Client: The target is the H15 domain of Xenopus laevis histone H1C: SGPSASELIVKSVSASKERGGVSLAALKKALAAGGYDVERNNSRLKLALKALVTKGTLTQVKGSGASGSFKLNK

The starting design is a 78-residue minibinder: NDEMSDAEITRAARYIVAVFRAHPDELERLLRNDPAEFRRVARRLLLEAAGGEPISESHIRLYVILLADVVGAYAGYQ

Predicted structure:
């Protein structure tokens, strides 16, 4: 089985040098470039992001819902 | 169309994180040692966390998948 959506998200955010965080659009583009079917898995991606923010792994920096930017918490 | 609303996503994320926080070591052991039993236990715990809210079969399967993701990420970052 391949890497989970949560693992791919954390890896993509961790690799980013962007000071303001990674936007949802940038994240989707990165995951799609790696072969993840973002269109078929839209709800899974959104839920994974929300769970990571709720858990405290990511911080949502600006915006509301899934439309903001995301950084590693710490 | 089977997309979850923002409200559904928010509630589901709360259930997933609540279940993870209550049972992190047990869930990690199950995921590692007995994935079929992990899915059965996770389903039961998530339905309990939802407190009787009706949840479609496709959504509860997604929540179990995401709980496994959270548990696996926990184990991988330790």
């Amino acid at each position: 089985s391949g890497p989970s959506a949560s693992e791919l998200i954390v890896k993509s955010v961790s690799a980013s040098k962007e000071r303001g965080g990674v936007s949802l659009a940038a994240l989707k583009k990165a995951l799609a470039a790696g072969g993840y079917d973002v269109e078929r898995n839209n709800s899974r991606l959104k839920l994974a992001l929300k769970a990571l923010v709720t858990k405290g792994t990511l911080t949502q920096v600006k915006g509301s819902g899934a439309s903001g930017s995301f950084k590693l918490n710490k | 169309n089977d997309e979850m609303s923002d409200a559904e996503i928010t509630r589901a994320a709360r259930y997933i994180v609540a279940v993870f926080r209550a049972h992190p070591d047990e869930l990690e052991r199950l995921l590692r040692n007995d994935p079929a039993e992990f899915r059965r236990v996770a389903r039961r715990l998530l339905l309990e966390a939802a407190g009787g809210e009706p949840i479609s079969e496709s959504h509860i399967r997604l929540y179990v998948i995401l709980l496994a993701d959270v548990v696996g990420a926990y184990a991988g970052y330790q």

How does it sit?

Consultant: All structures and binding outcomes here are predicted rather than measured. The binder's first helix lays Ile9, Ala13, Ile16 and Val17 along the target's helical stretch from Lys46 to Lys55. From its fourth helix, Leu62 and Leu66 rest against target Arg44 and Leu47, while Asp69 forms a salt bridge with that arginine.

Client: Would L66W tighten or loosen the grip on the target?

Consultant: Loosen it greatly, by prediction. Binder Leu66 fits against target Arg44, Leu47 and Ala48, whereas the mutant has no reliable placement. Tryptophan is probably too bulky for that space.

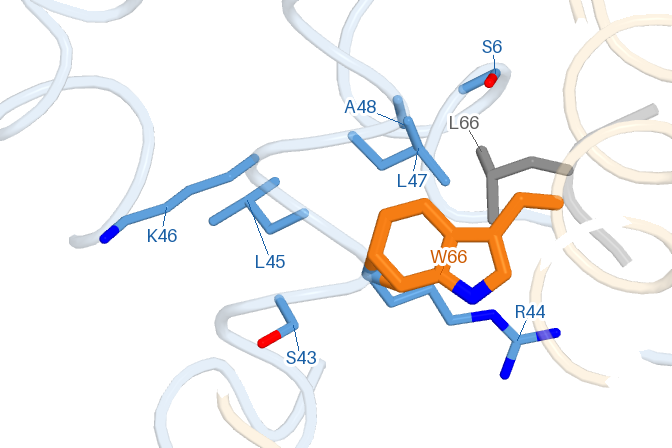
L66W near target Arg44, Leu47 and Ala48, with the old side chain gray, the new one orange and target residues blue. Here and below, any dashes link polar atoms that lie close in one sampled model; the text goes by what most predictions agree on, which may be fewer bonds.

Client: Is D69H an upgrade over the parent, the best design so far?

Consultant: No, it's a large predicted downgrade. Binder Asp69 touches target Ser4 and pairs with Arg44. Histidine lacks the negative charge for that pairing, a plausible cause, though the mutant's position is too uncertain to interpret.

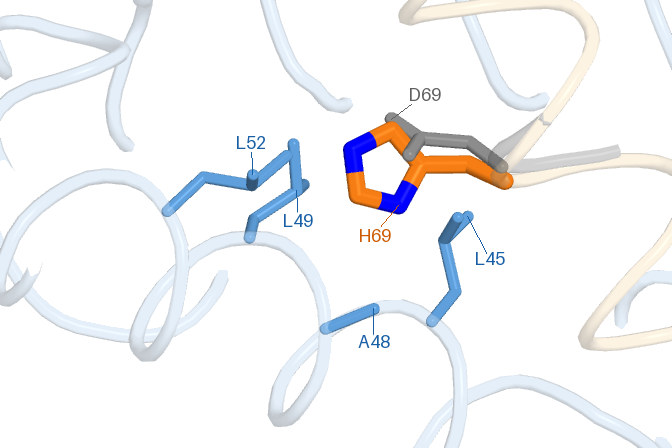
D69H, with the old binder overlaid on the new pose, and target Leu45, Ala48, Leu49 and Leu52.

Client: Does I65W weaken or strengthen the association?

Consultant: Weakens it, in the prediction. Binder Ile65 only grazes target Arg44, and with tryptophan no dependable arrangement emerges. There may be little room for a large ring even at this edge.

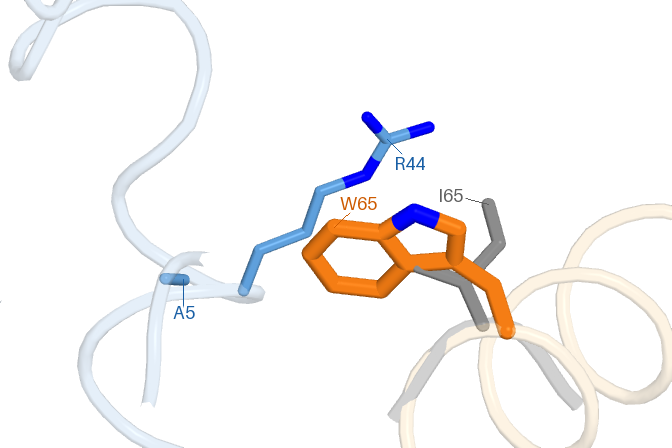
I65W with target Ala5 and Arg44.

Client: Does L66V+G76K improve binding, or is it a liability?

Consultant: It improves predicted binding greatly and becomes the parent. Binder Val66 keeps leucine's contacts with target Arg44, Leu47 and Ala48, while Lys76 makes a salt bridge to target Glu7 where glycine had no lasting contact. Binder Leu62 and Ile65 also settle against target Ser43 and Arg44, respectively. The charge pair, a closer fit or both could be responsible, since the replacements come together.

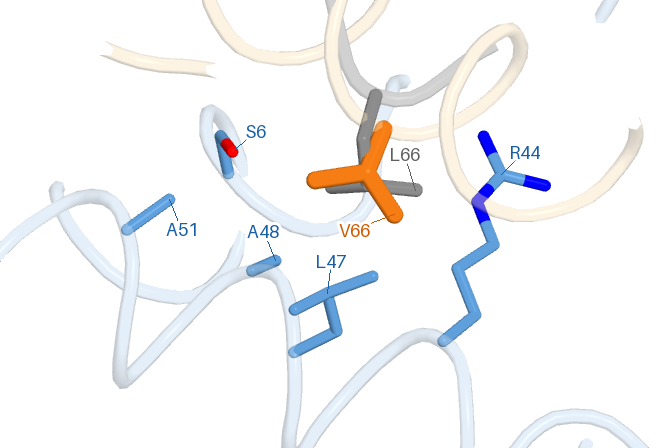
L66V with target Arg44, Leu47 and Ala48.

Client: Does T10W disrupt the association or promote it?

Consultant: The modelled association is badly disrupted. Binder residue 10 leans on target Lys50 as either threonine or tryptophan. Elsewhere, binder Tyr63 leaves target Leu47 and binder Tyr77 meets target Lys11, so the large ring may shift how the binder sits.

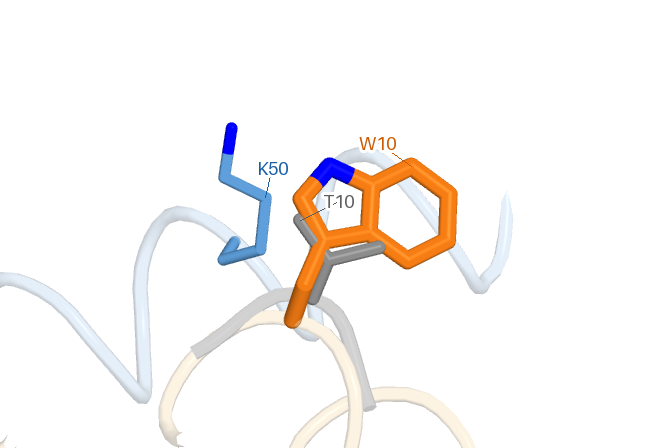
T10W with target Lys50.

Client: Would you expect A73L to loosen or tighten the hold?

Consultant: I'd expect it to tighten, and this mutant is the new parent. Binder Ala73 touches only target Ser6, while leucine reaches Glu7 too. Binder Asp69 gains packing against Ser6, although binder Val66 loses target Arg44. The longer side chain seems to fill spare room.

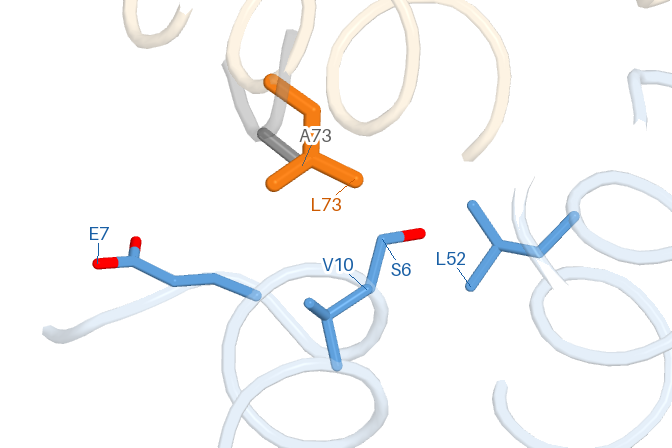
A73L with target Ser6, Glu7, Val10 and Leu52.

Client: Would V17H tighten or loosen the grip?

Consultant: Loosen it, as modelled. Binder Val17 nestles against target Ala51, Thr54 and Lys55, but histidine keeps only Thr54. Among other losses, binder Arg21 gives up its hydrogen bond to the Lys55 backbone. The ring probably fits poorly where a compact, nonpolar group sat.

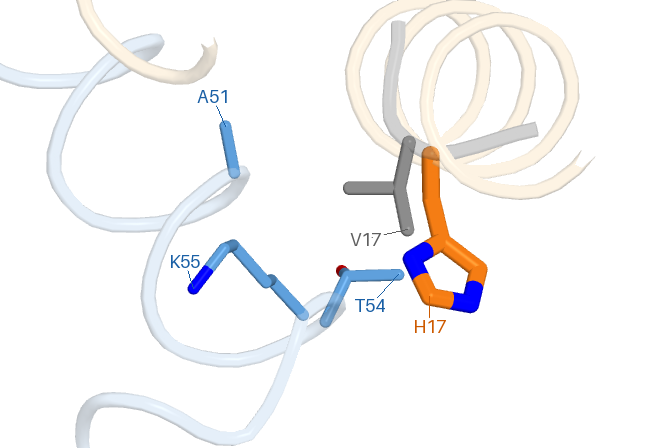
V17H with target Ala51, Thr54 and Lys55.

Client: Is V70L an upgrade over the parent?

Consultant: Yes, a slight predicted upgrade, and it carries forward. Binder Leu70 keeps valine's contact with target Lys55 and extends to Leu52. That added hydrophobic contact may be partly offset by binder Ala12 parting from target Leu47.

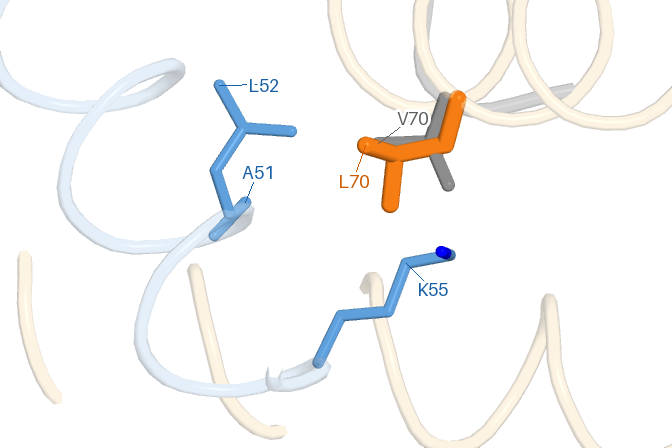
V70L with target Ala51, Leu52 and Lys55.

Client: Does V17Q weaken or strengthen the association?

Consultant: Weakens it, the prediction says. Binder Gln17 still touches target Thr54 and Lys55 and adds a hydrogen bond to the Thr54 backbone, but loses Ala51. Hydrogen bonds from binder Arg21 to target Lys55 and binder Asp69 to target Ser6 also go. New polar contacts, including some from binder Glu3, apparently don't compensate.

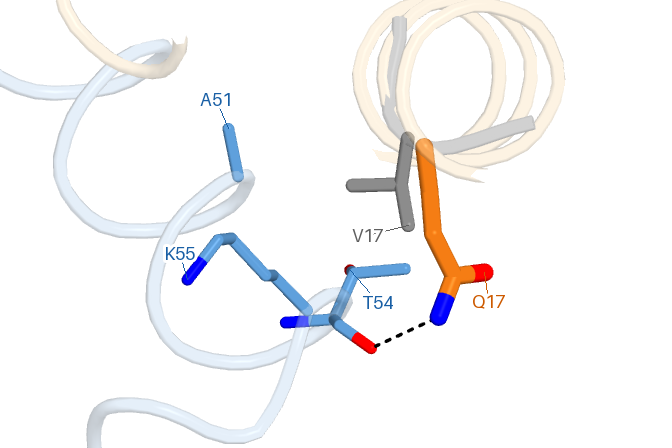
V17Q with target Ala51, Thr54 and Lys55.

Client: Does V17K improve binding, or is it a liability?

Consultant: It's a predicted liability, so valine stays. Binder Lys17 contacts target Thr54 and Lys55 but misses Ala51, and binder Arg21 again loses its hydrogen bond. Histidine, glutamine and lysine share those losses, which suggests this site prefers a small, nonpolar side chain.

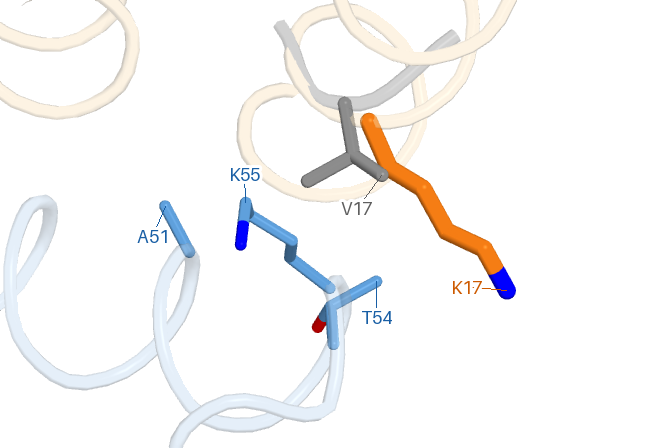
V17K with target Ala51, Thr54 and Lys55.

Client: Does R21T+D69A disrupt the association or promote it?

Consultant: The computed association is severely disrupted, with no trustworthy placement. In the parent, binder Arg21 bonds to the backbone of target Lys55, while binder Asp69 hydrogen-bonds to target Ser6 and pairs with Arg44. Threonine probably lacks the reach, and alanine has no polar side chain, but the blame can't be divided between them.

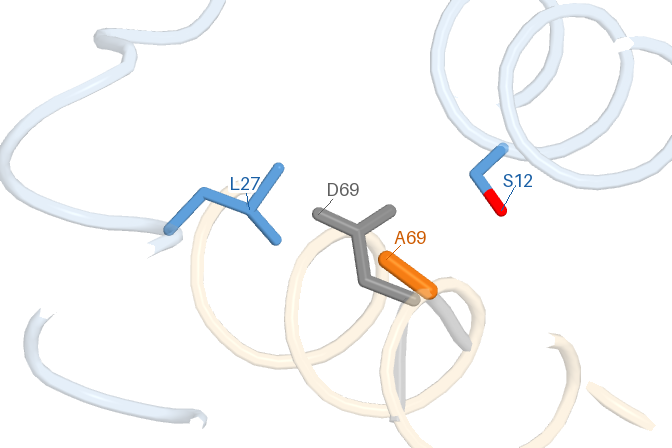
D69A, with the old binder overlaid on the new pose, and target Ser12 and Leu27.

Client: Would you expect L73V to loosen or tighten the hold?

Consultant: I'd expect it to loosen. Like leucine, binder Val73 touches target Ser6 and Glu7. However, binder Asp69 loses a hydrogen bond to Ser6, and binder Leu70 trades target Lys55 for Ala51. Leucine's length may help keep its neighbours seated.

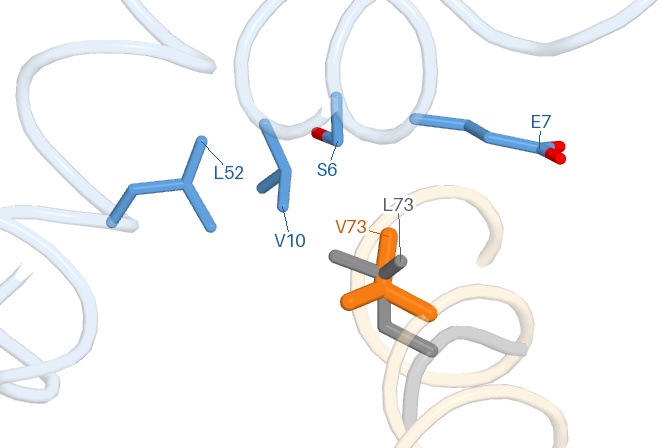
L73V with target Ser6, Glu7, Val10 and Leu52.

Client: Would R14E tighten or loosen the grip?

Consultant: Neither, likely: predicted binding is about the same, and the parent stays. Binder residue 14 only brushes target Thr54 in either form, which may be why reversing its charge matters so little.

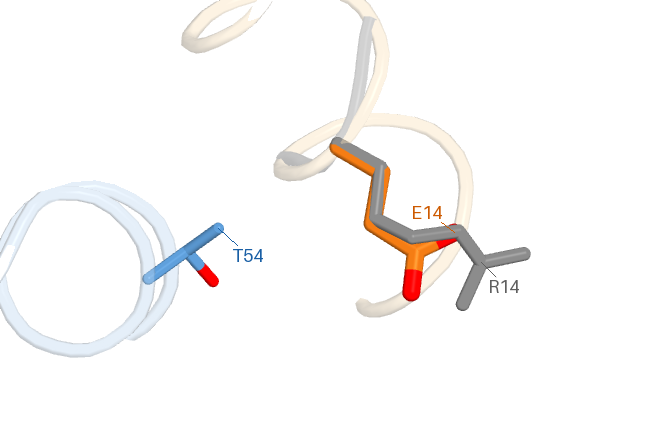
R14E with target Thr54.

Client: Is L62Q an upgrade over the parent?

Consultant: Yes, a small computed upgrade, and it is kept. Binder Leu62 lies against target Ser43, Arg44 and Leu47, whereas glutamine concentrates on Arg44 and hydrogen-bonds to it. Binder Glu3 and Met4 gain hydrogen bonds to target Ser43, while binder Asp69 loses its salt bridge to Arg44. That exchange may explain the modest gain.

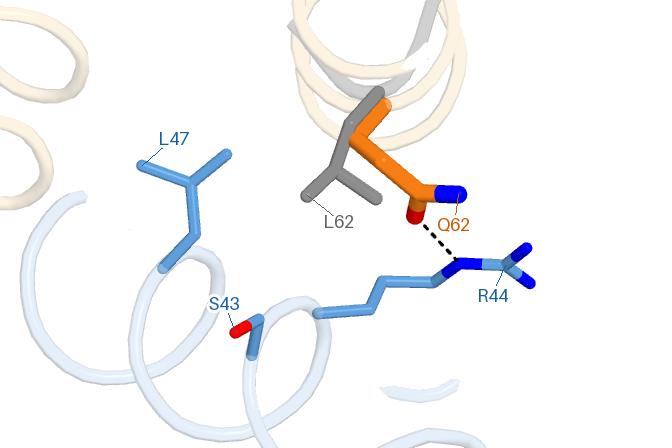
L62Q with target Ser43, Arg44 and Leu47.

Client: Does R21Q+Q62Y weaken or strengthen the association?

Consultant: Weakens it, as predicted. Binder Gln21 merely skims target Lys55, where arginine bonded to the backbone. Binder Tyr62 rests on target Ser43 and Arg44 without glutamine's hydrogen bond. Either loss could matter, as neither replacement appears alone.

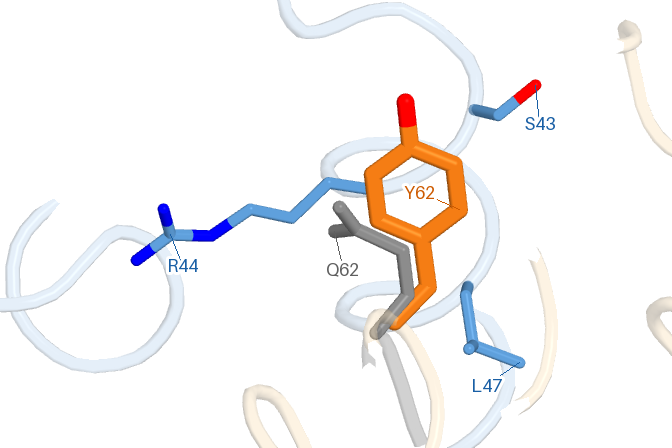
Q62Y with target Ser43, Arg44 and Leu47.

Client: Does A13N improve binding, or is it a liability?

Consultant: It's a major predicted liability. Binder Ala13 sits against target Lys50 and Ala51. Asparagine adds hydrogen bonds to target Thr54 and the Ala51 backbone, yet binder Val17 and Arg21 both lose their contacts with target Lys55. The larger side chain probably nudges the helix out of its close fit.

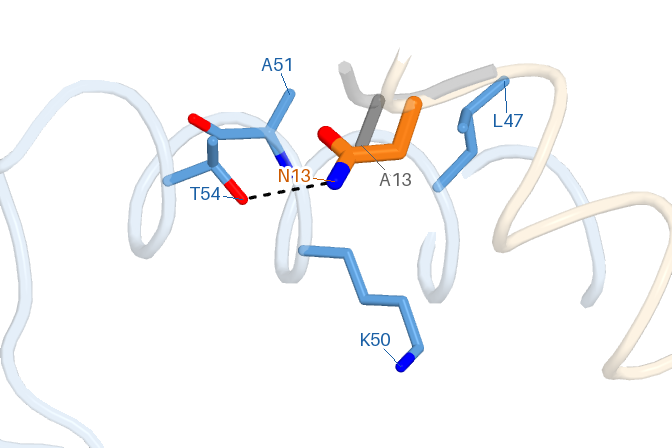
A13N with target Leu47, Lys50, Ala51 and Thr54.

Client: Which design ranks best overall?

Consultant: The one carrying L62Q+L66V+V70L+A73L+G76K. Its predicted binding is far better than the starting design's, and its interface is modelled with confidence.

Its sequence is: NDEMSDAEITRAARYIVAVFRAHPDELERLLRNDPAEFRRVARRLLLEAAGGEPISESHIRQYVIVLADLVGLYAKYQ

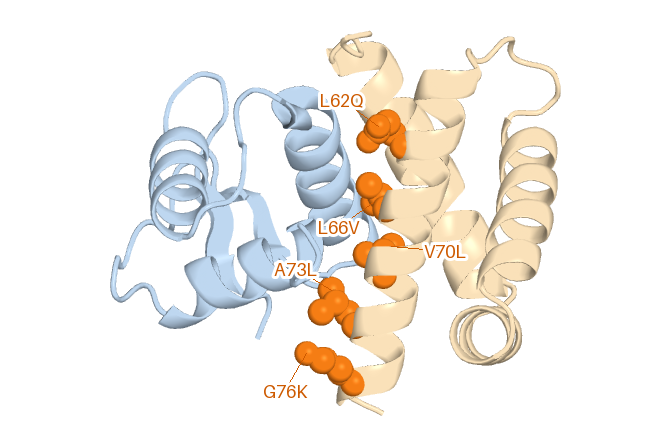
The final complex, with the target pale blue, the binder pale orange and side chains that differ from the start as orange spheres.

Client: What does this target want from a binder?

Consultant: The predictions favor a close, nonpolar fit along target Leu47, Ala51 and their neighbours. On the binder's first helix, that means Ile9 and Ile16 on Leu47, a tiny Ala13 and a compact Val17, with Arg21 reaching the backbone of target Lys55. On the fourth helix, they favor a modest aliphatic side chain at 66 and leucines at 70 and 73, long enough to reach target Leu52 and Glu7, respectively.

Around that patch, they favor well-placed polar groups: binder Gln62 at target Arg44, binder Asp69 at target Ser6, and binder Lys76 opposite target Glu7, though that lysine's benefit is seen only together with Val66.

They argue against tryptophan at binder positions 10, 65 and 66, larger polar residues at 13 and 17, and giving up Asp69. An extra hydrogen bond is unlikely to help if it costs the close packing around it.